Designing a minibinder against a PIN domain-containing protein

The target is a PIN domain-containing protein: MSAPAYVLDACVLYPTVLRQILLGCARRGLFTPLVSPRLLEEWTRTALKQGGPADELLARGEIARLRAAFPQAEIRHAPEDEAPLWLPDPGDIHVLATARAGGAAAIVTLNMRDFPTRELEVFDLIALHPDTMLLNALEAQGDIVRAAVHDTHAEAERLAEEDLPLRALLKRARLPRLAKALARP

The starting binder is: SEEDRRERFAVLVSDFLKWLRSKGMDKEAKKFADKFLGLDPEDMDAFADDFEEFRDENFDFFEERRRRR

Predicted complex (target, then binder):
């Protein structure tokens, strides 16, 4: 009866619109988000690298909000749990270890090639691109997806103080298939 | 606790930076972020006072968020 647990890779947390849609869906019960201290640190490092000190501070504030909204999301694993694991980039092994420790059904990521199907299926895990995940959810739980998208869109327009075409917003957020599906009558 | 205080402060600082950027004050936001990251722990109280003064000068930012419906 409970929603499936998904690990959110740092690359889906760093982009603002994508993160807001994913966490908006999680808040509404689409899935249970899982992260780790190392994932959150990776998010802050990405923010610093891509956007400088201001973006790092913005990320730290969003991390605090995530912890307040999802107090059970943060999973810790023993460093020894990484030893039997292999992925093409050793720097991603901690994400897989987090998924196993938290009982996740999937790892949500933009970097699908870093989480090959044959490596994940051994642990009954899959990698999910957020566009695919949200598109699939639109069919069965479309009200959740639409509400999260609506709230994210409204916030983006509020901050910009202008109308922003939703389809363009979603395309920039790496959600082109969701954007197309939501444009249909 | 000290961790809870730090997290609430992180949210406050983040919201202020978002507000500065939303007003086209990207240069000021960058200067503020650089100054904040350069503070040592002994100067955190002084930074908090500076931040509160700047916040008070931009009171509508925080009141707008509280009154929003």
């Amino acid at each position: 009866m409970s929603a499936p647990a998904y690990v959110l890779d740092a690359c889906v947390l760093y982009p603002t619109v994508l993160r807001q849609i994913l966490l908006g869906c999680a808040r509404r019960g689409l899935f249970t988000p899982l992260v780790s201290p190392r994932l959150l640190e990776e998010w802050t490092r990405t923010a610093l690298k891509q956007g400088g000190p201001a973006d790092e501070l913005l990320a730290r504030g969003e991390i605090a909000r995530l912890r307040a909204a999802f107090p059970q999301a943060e999973i810790r694993h023993a460093p020894e749990d990484e030893a039997p694991l292999w992925l093409p980039d050793p720097g991603d092994i901690h994400v897989l270890a987090t998924a196993r420790a938290g009982g996740a059904a999937a790892i949500v990521t933009l970097n699908m090639r870093d989480f090959p199907t044959r490596e994940l299926e051994v642990f009954d895990l899959i990698a999910l691109h957020p566009d695919t995940m949200l598109l699939n959810a639109l069919e069965a739980q479309g009200d959740i997806v639409r509400a999260a998208v609506h709230d994210t869109h409204a916030e983006a327009e509020r901050l910009a103080e202008e109308d922003l075409p939703l389809r363009a917003l979603l395309k920039r957020a790496r959600l082109p298939r969701l954007a197309k599906a939501l444009a249909r009558p | 606790s000290e961790e809870d205080r730090r997290e609430r402060f992180a949210v406050l600082v983040s919201d202020f930076l978002k507000w500065l950027r939303s007003k086209g004050m990207d240069k000021e936001a960058k200067k503020f972020a650089d100054k904040f990251l350069g503070l040592d722990p002994e100067d955190m109280d002084a930074f908090a006072d500076d931040f509160e003064e700047f916040r008070d000068e931009n009171f509508d930012f925080f009141e707008e968020r509280r009154r929003r419906r």

Every structure and binding effect described here is a computational prediction, not a measurement.

The first design changes the binder's valine 11 to aspartate in helix 1 and aspartate 34 to leucine in helix 2. The starting binder has no reliable placement on the target, so its residues have no assignable contacts. Introduce this pair and what you get is a predicted decline in binding. The variant cannot be placed either, so no contact explains the loss.

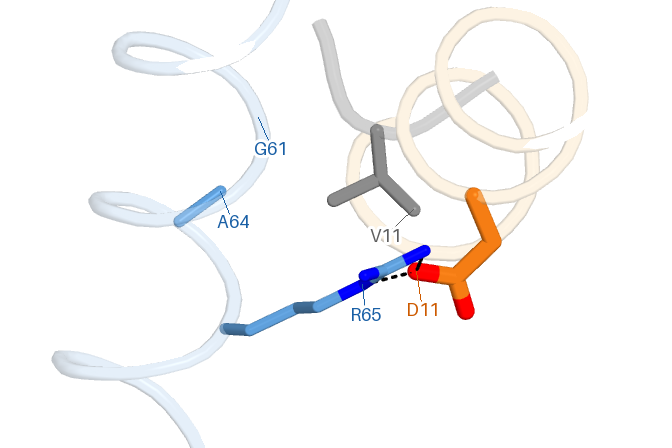
Valine 11 to aspartate near target Gly61, Ala64 and Arg65, with the old side chain gray, the new one orange and target residues blue. The close-ups each come from a single predicted structure, whose polar contacts are dashed; the text counts only contacts that most of the models share.

Changing aspartate 15 to proline in helix 1 and phenylalanine 36 to arginine in helix 2 is predicted to weaken binding relative to the start. The placement remains uncertain, but proline lacks a backbone amide hydrogen and may disrupt its helix.

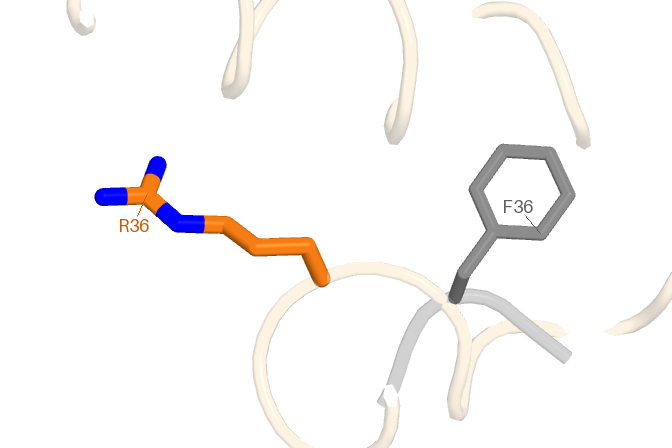
Phenylalanine 36 to arginine, with the old binder laid onto the new pose and no target residue near enough to draw.

The variant with valine 11 to lysine and, in the terminal loop, arginine 68 to glutamate is expected to be less able to bind. No clear interface emerges, though position 11 may tolerate neither charge.

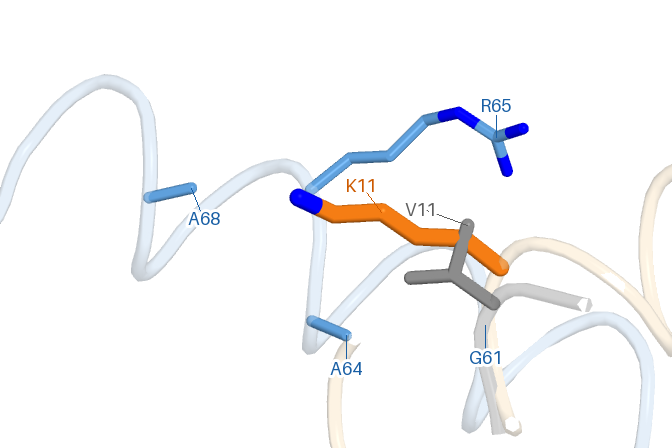
Valine 11 to lysine near target Gly61, Ala64, Arg65 and Ala68.

Change arginine 21 to lysine in helix 1 and phenylalanine 36 to serine, and you get essentially no shift in predicted binding. Lys21 finds no lasting partner and Ser36 only grazes target Leu57, so neither appears to add much.

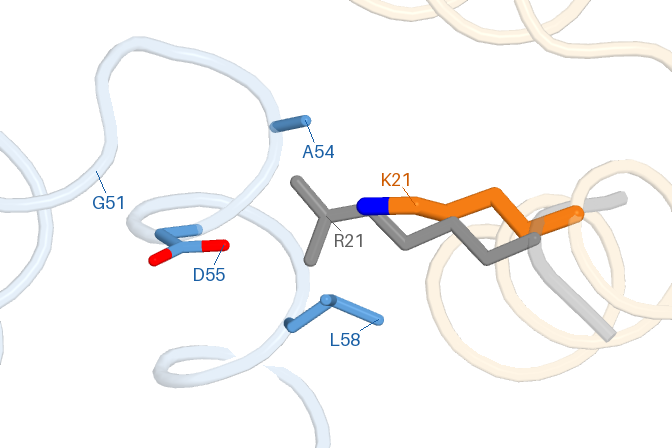
Arginine 21 to lysine near target Ala54, Asp55 and Leu58.

Changing aspartate 15 to serine and leucine 17 to tryptophan, both in helix 1, weakens computed binding. There are no dependable contacts to show why.

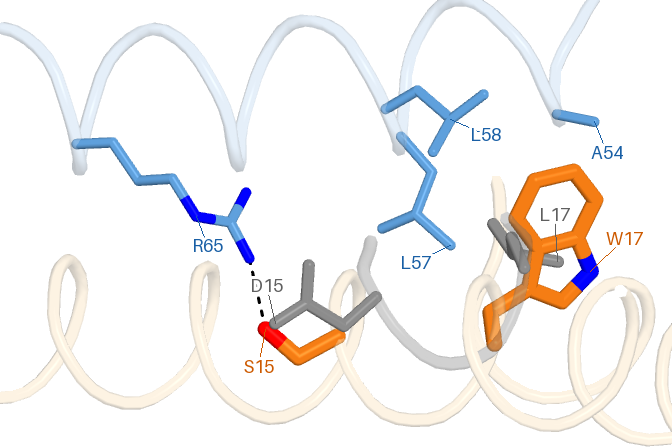
Leucine 17 to tryptophan and aspartate 15 to serine near target Ala54, Leu57, Leu58 and Arg65.

The combination of aspartate 15 to serine with two helix 2 changes, aspartate 34 to phenylalanine and leucine 37 to phenylalanine, is predicted to leave the binder less able to bind. The added aromatic surface brings no settled binding mode.

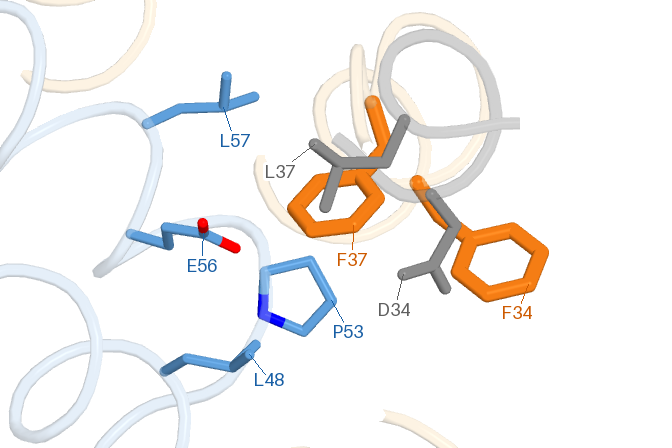
Leucine 37 to phenylalanine and aspartate 34 to phenylalanine near target Leu48, Pro53, Glu56 and Leu57.

Change glutamate 7 to arginine and serine 22 to threonine, toward opposite ends of helix 1, and the result is a decline in modelled binding. The geometry is too uncertain to supply a reason.

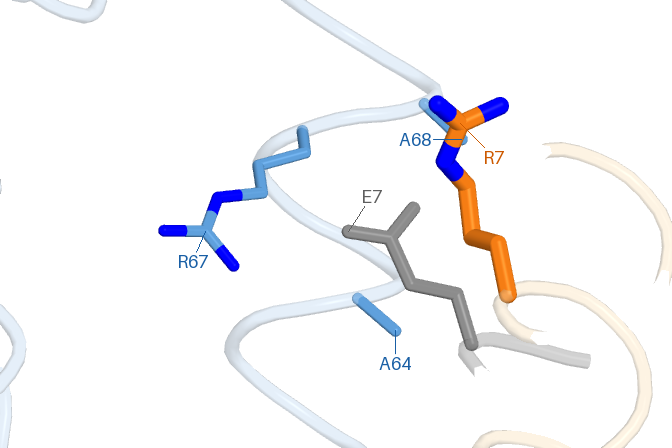
Glutamate 7 to arginine near target Ala64, Arg67 and Ala68.

Changing glutamate 7 to valine, serine 14 to histidine and arginine 21 to lysine, all in helix 1, weakens predicted binding, again without interpretable contacts. The starting binder remains the running best.

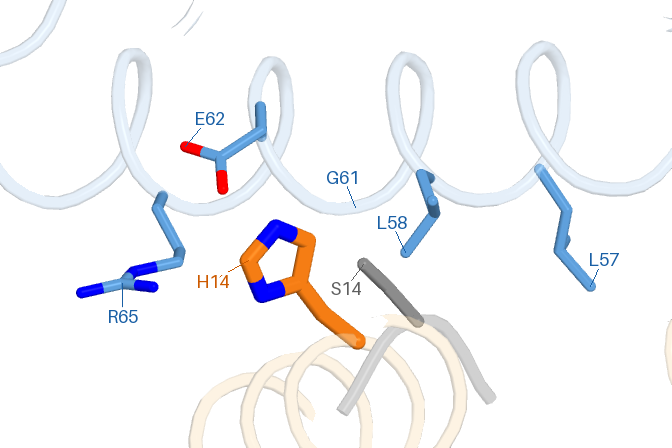
Serine 14 to histidine near target Leu57, Leu58, Gly61 and Glu62.

The variant with glutamate 7 to aspartate and serine 22 to glutamate is expected to be far better able to bind, and it becomes the running best. Asp7 rests against target Ala64 and forms a salt bridge with Arg67, while Glu22 pairs with target Arg158 and lies against Leu159. Two well-separated carboxylates, each meeting an arginine, may fix the position of helix 1, although neither change can be credited alone.

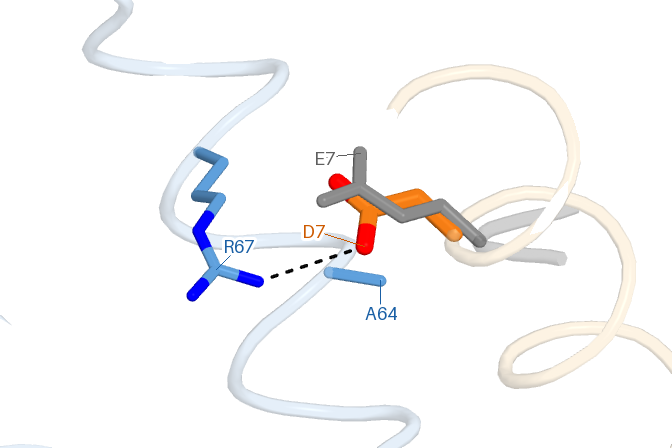
Glutamate 7 to aspartate near target Ala64 and Arg67.

The next design changes alanine 10 to tyrosine, arginine 21 to histidine and aspartate 34 to tyrosine. In the running best, Ala10 touches target Arg60, Arg21 forms a salt bridge with target Asp55, and Asp34 brushes target Pro53. Introduce these changes and you get a steep decline in predicted binding. Tyr10 meets target Leu57 and Arg60, and Tyr34 sits against Pro53, but His21 has no stable partner. Histidine is shorter than arginine and mostly neutral, and the lost salt bridge may outweigh the added packing.

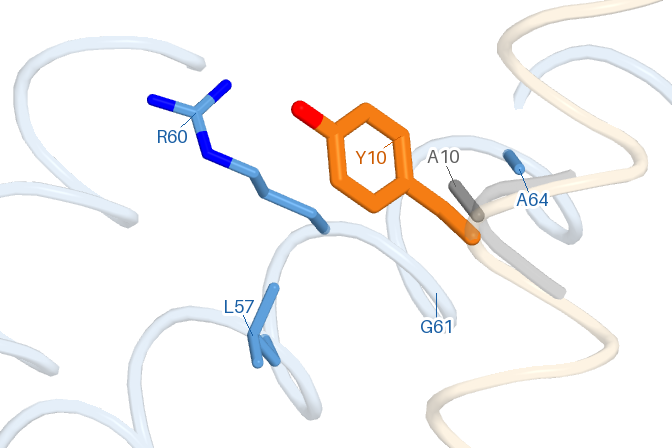
Alanine 10 to tyrosine near target Leu57, Arg60, Gly61 and Ala64.

Another design changes glutamate 3 to tryptophan and valine 11 to tyrosine. Glu3, early in helix 1, pairs with target Arg67 while lying near the like-charged Glu74, and Val11 leans on target Arg65. The changes greatly weaken predicted binding. The binder loses its defined placement, perhaps because a salt bridge is gone or because tyrosine crowds the target helix.

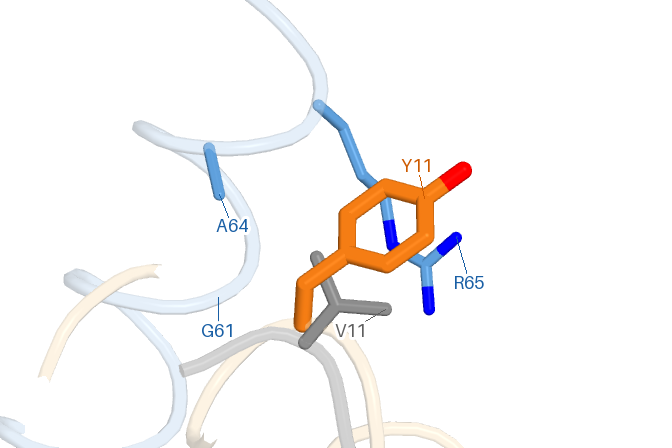
Valine 11 to tyrosine near target Gly61, Ala64 and Arg65.

Next come serine 14 to alanine and phenylalanine 36 to valine. Ser14 lies against target Leu58, whereas Phe36 only skims target Leu57. This variant is predicted to be better able to bind, and both changes are carried forward. Ala14 keeps the Leu58 contact, Val36 settles against Leu57, and binder Leu17 now reaches target Ala54. Alanine favors a helix and puts no hydroxyl against the leucine, while compact valine may let the nonpolar surfaces fit more closely.

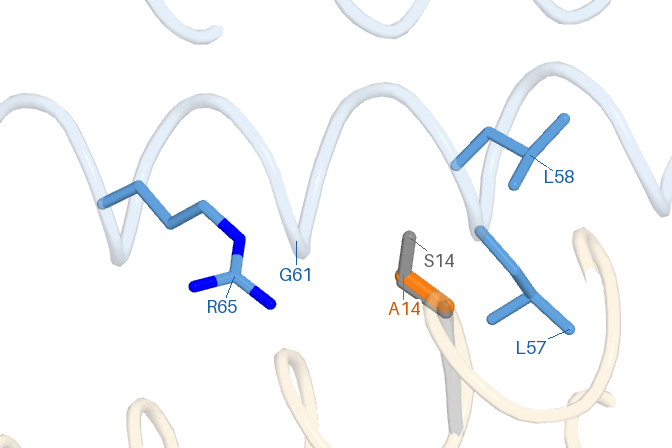
Serine 14 to alanine near target Leu57, Leu58, Gly61 and Arg65.

The following design changes alanine 10 to leucine and lysine 18 to glutamine in helix 1. Ala10 touches target Arg60. Lys18 lies along target Leu58 and pairs with Glu62, close to the like-charged Arg65. Make these changes and you get little shift in predicted binding, so neither is kept. Leu10 grazes target Leu57, Arg60, Gly61 and Ala64, and Gln18 brushes target Leu58 and Leu159. Binder Leu17 gains contact with Leu58, as do binder Phe32 and Ala33 with Leu57. That packing, along with reduced repulsion, may offset the lost salt bridge.

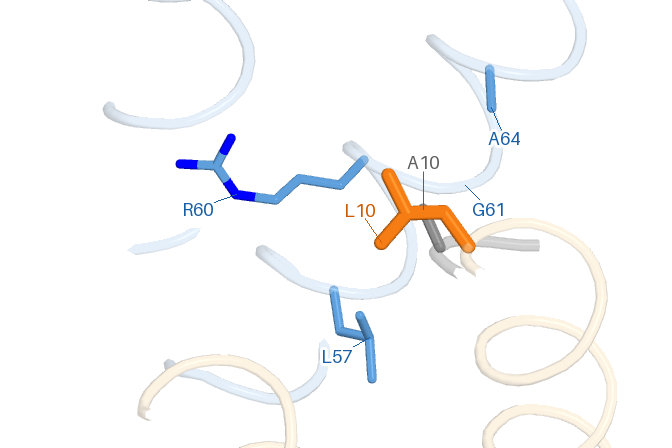
Alanine 10 to leucine near target Leu57, Arg60, Gly61 and Ala64.

Another design changes alanine 14 to arginine and, in helix 2, alanine 33 to phenylalanine. Ala14 sits against target Leu58, and Ala33 against target Pro53 and Ala54. The pair sharply weakens computed binding. No reliable placement survives, which suggests that one or both sites lack room for a large side chain.

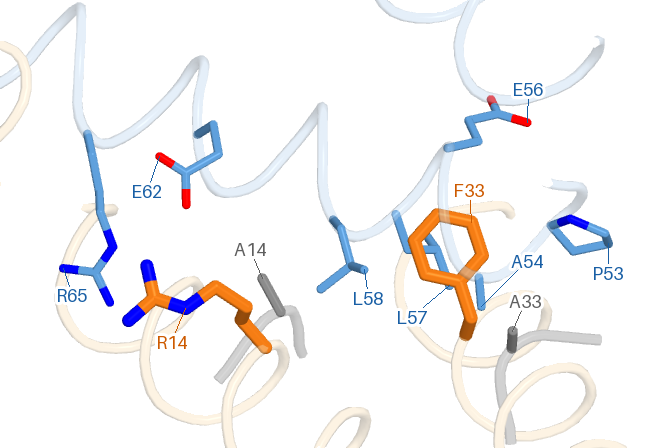
Alanine 33 to phenylalanine and alanine 14 to arginine, laid onto the earlier design's pose near target Pro53, Ala54, Leu57 and Leu58.

The next design changes valine 11 to isoleucine, leucine 17 to valine and lysine 30 to glutamine. Val11 touches target Arg65, Leu17 touches target Ala54 and Leu57, and Lys30 in helix 2 has no consistent partner. The variant is expected to be better able to bind, and it becomes the running best. Ile11 spans target Ala64 and Arg65, and Val17 meets target Ala54 and Leu58. Gln30 rests on Ala54 and hydrogen-bonds to the backbone of target Gly51 and Ala54. Binder Phe32 and Ala33 gain packing against Leu57, and binder Asp34 against Pro53. A closer nonpolar fit and the amide's hydrogen bonds may both help, but their shares cannot be separated.

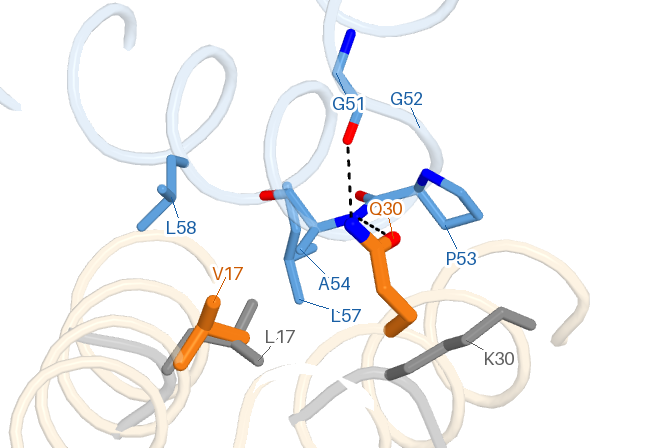
Leucine 17 to valine and lysine 30 to glutamine near target Gly51, Ala54, Leu57 and Leu58.

This design is the best overall, carrying Asp7, Ile11, Ala14, Val17, Glu22, Gln30 and Val36. Its interface is modelled with confidence, and it is predicted to bind far better than the start. Its sequence is: SEEDRRDRFAILVADFVKWLREKGMDKEAQKFADKVLGLDPEDMDAFADDFEEFRDENFDFFEERRRRR

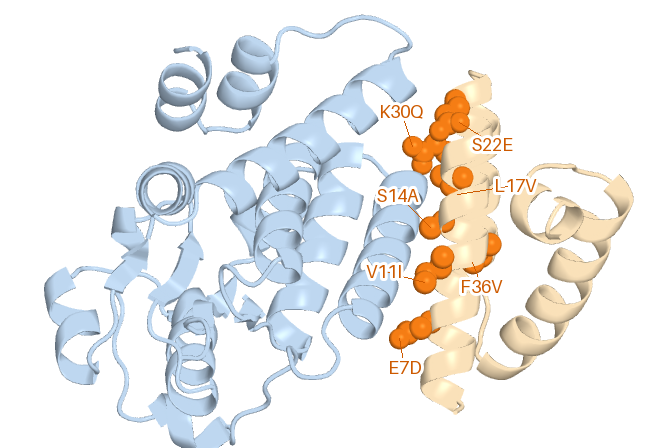
The final complex, with the target pale blue, the binder pale orange and side chains that differ from the start as orange spheres.

The predictions favor a binder that covers the target's helical patch of Pro53, Ala54, Leu57 and Leu58 with mostly compact nonpolar side chains. Helix 1 supplies Val13, Ala14 and Val17, with Ile11 extending the packing to target Ala64 and Arg65. Helix 2 supplies Phe32, Ala33, Val36 and Leu37, while Gln30 offers a neutral amide to the backbone where the target helix begins.

Around this core they favor complementary charges: binder Asp7 and Asp15 opposite target Arg67 and Arg65, and binder Lys18 and Arg21 opposite target Glu62 and Asp55. Binder Glu22 still touches target Leu159, although its salt bridge with Arg158 is absent from the final model.

The predictions disfavor designs with charged or aromatic residues at binder position 11, bulky ones at 14 or 33, tryptophan at 17 or large hydrophobic ones at 34, as well as those that lose the charge at 3, 7, 15 or 21. Because every change comes in combination with others, these preferences for single positions remain inferences.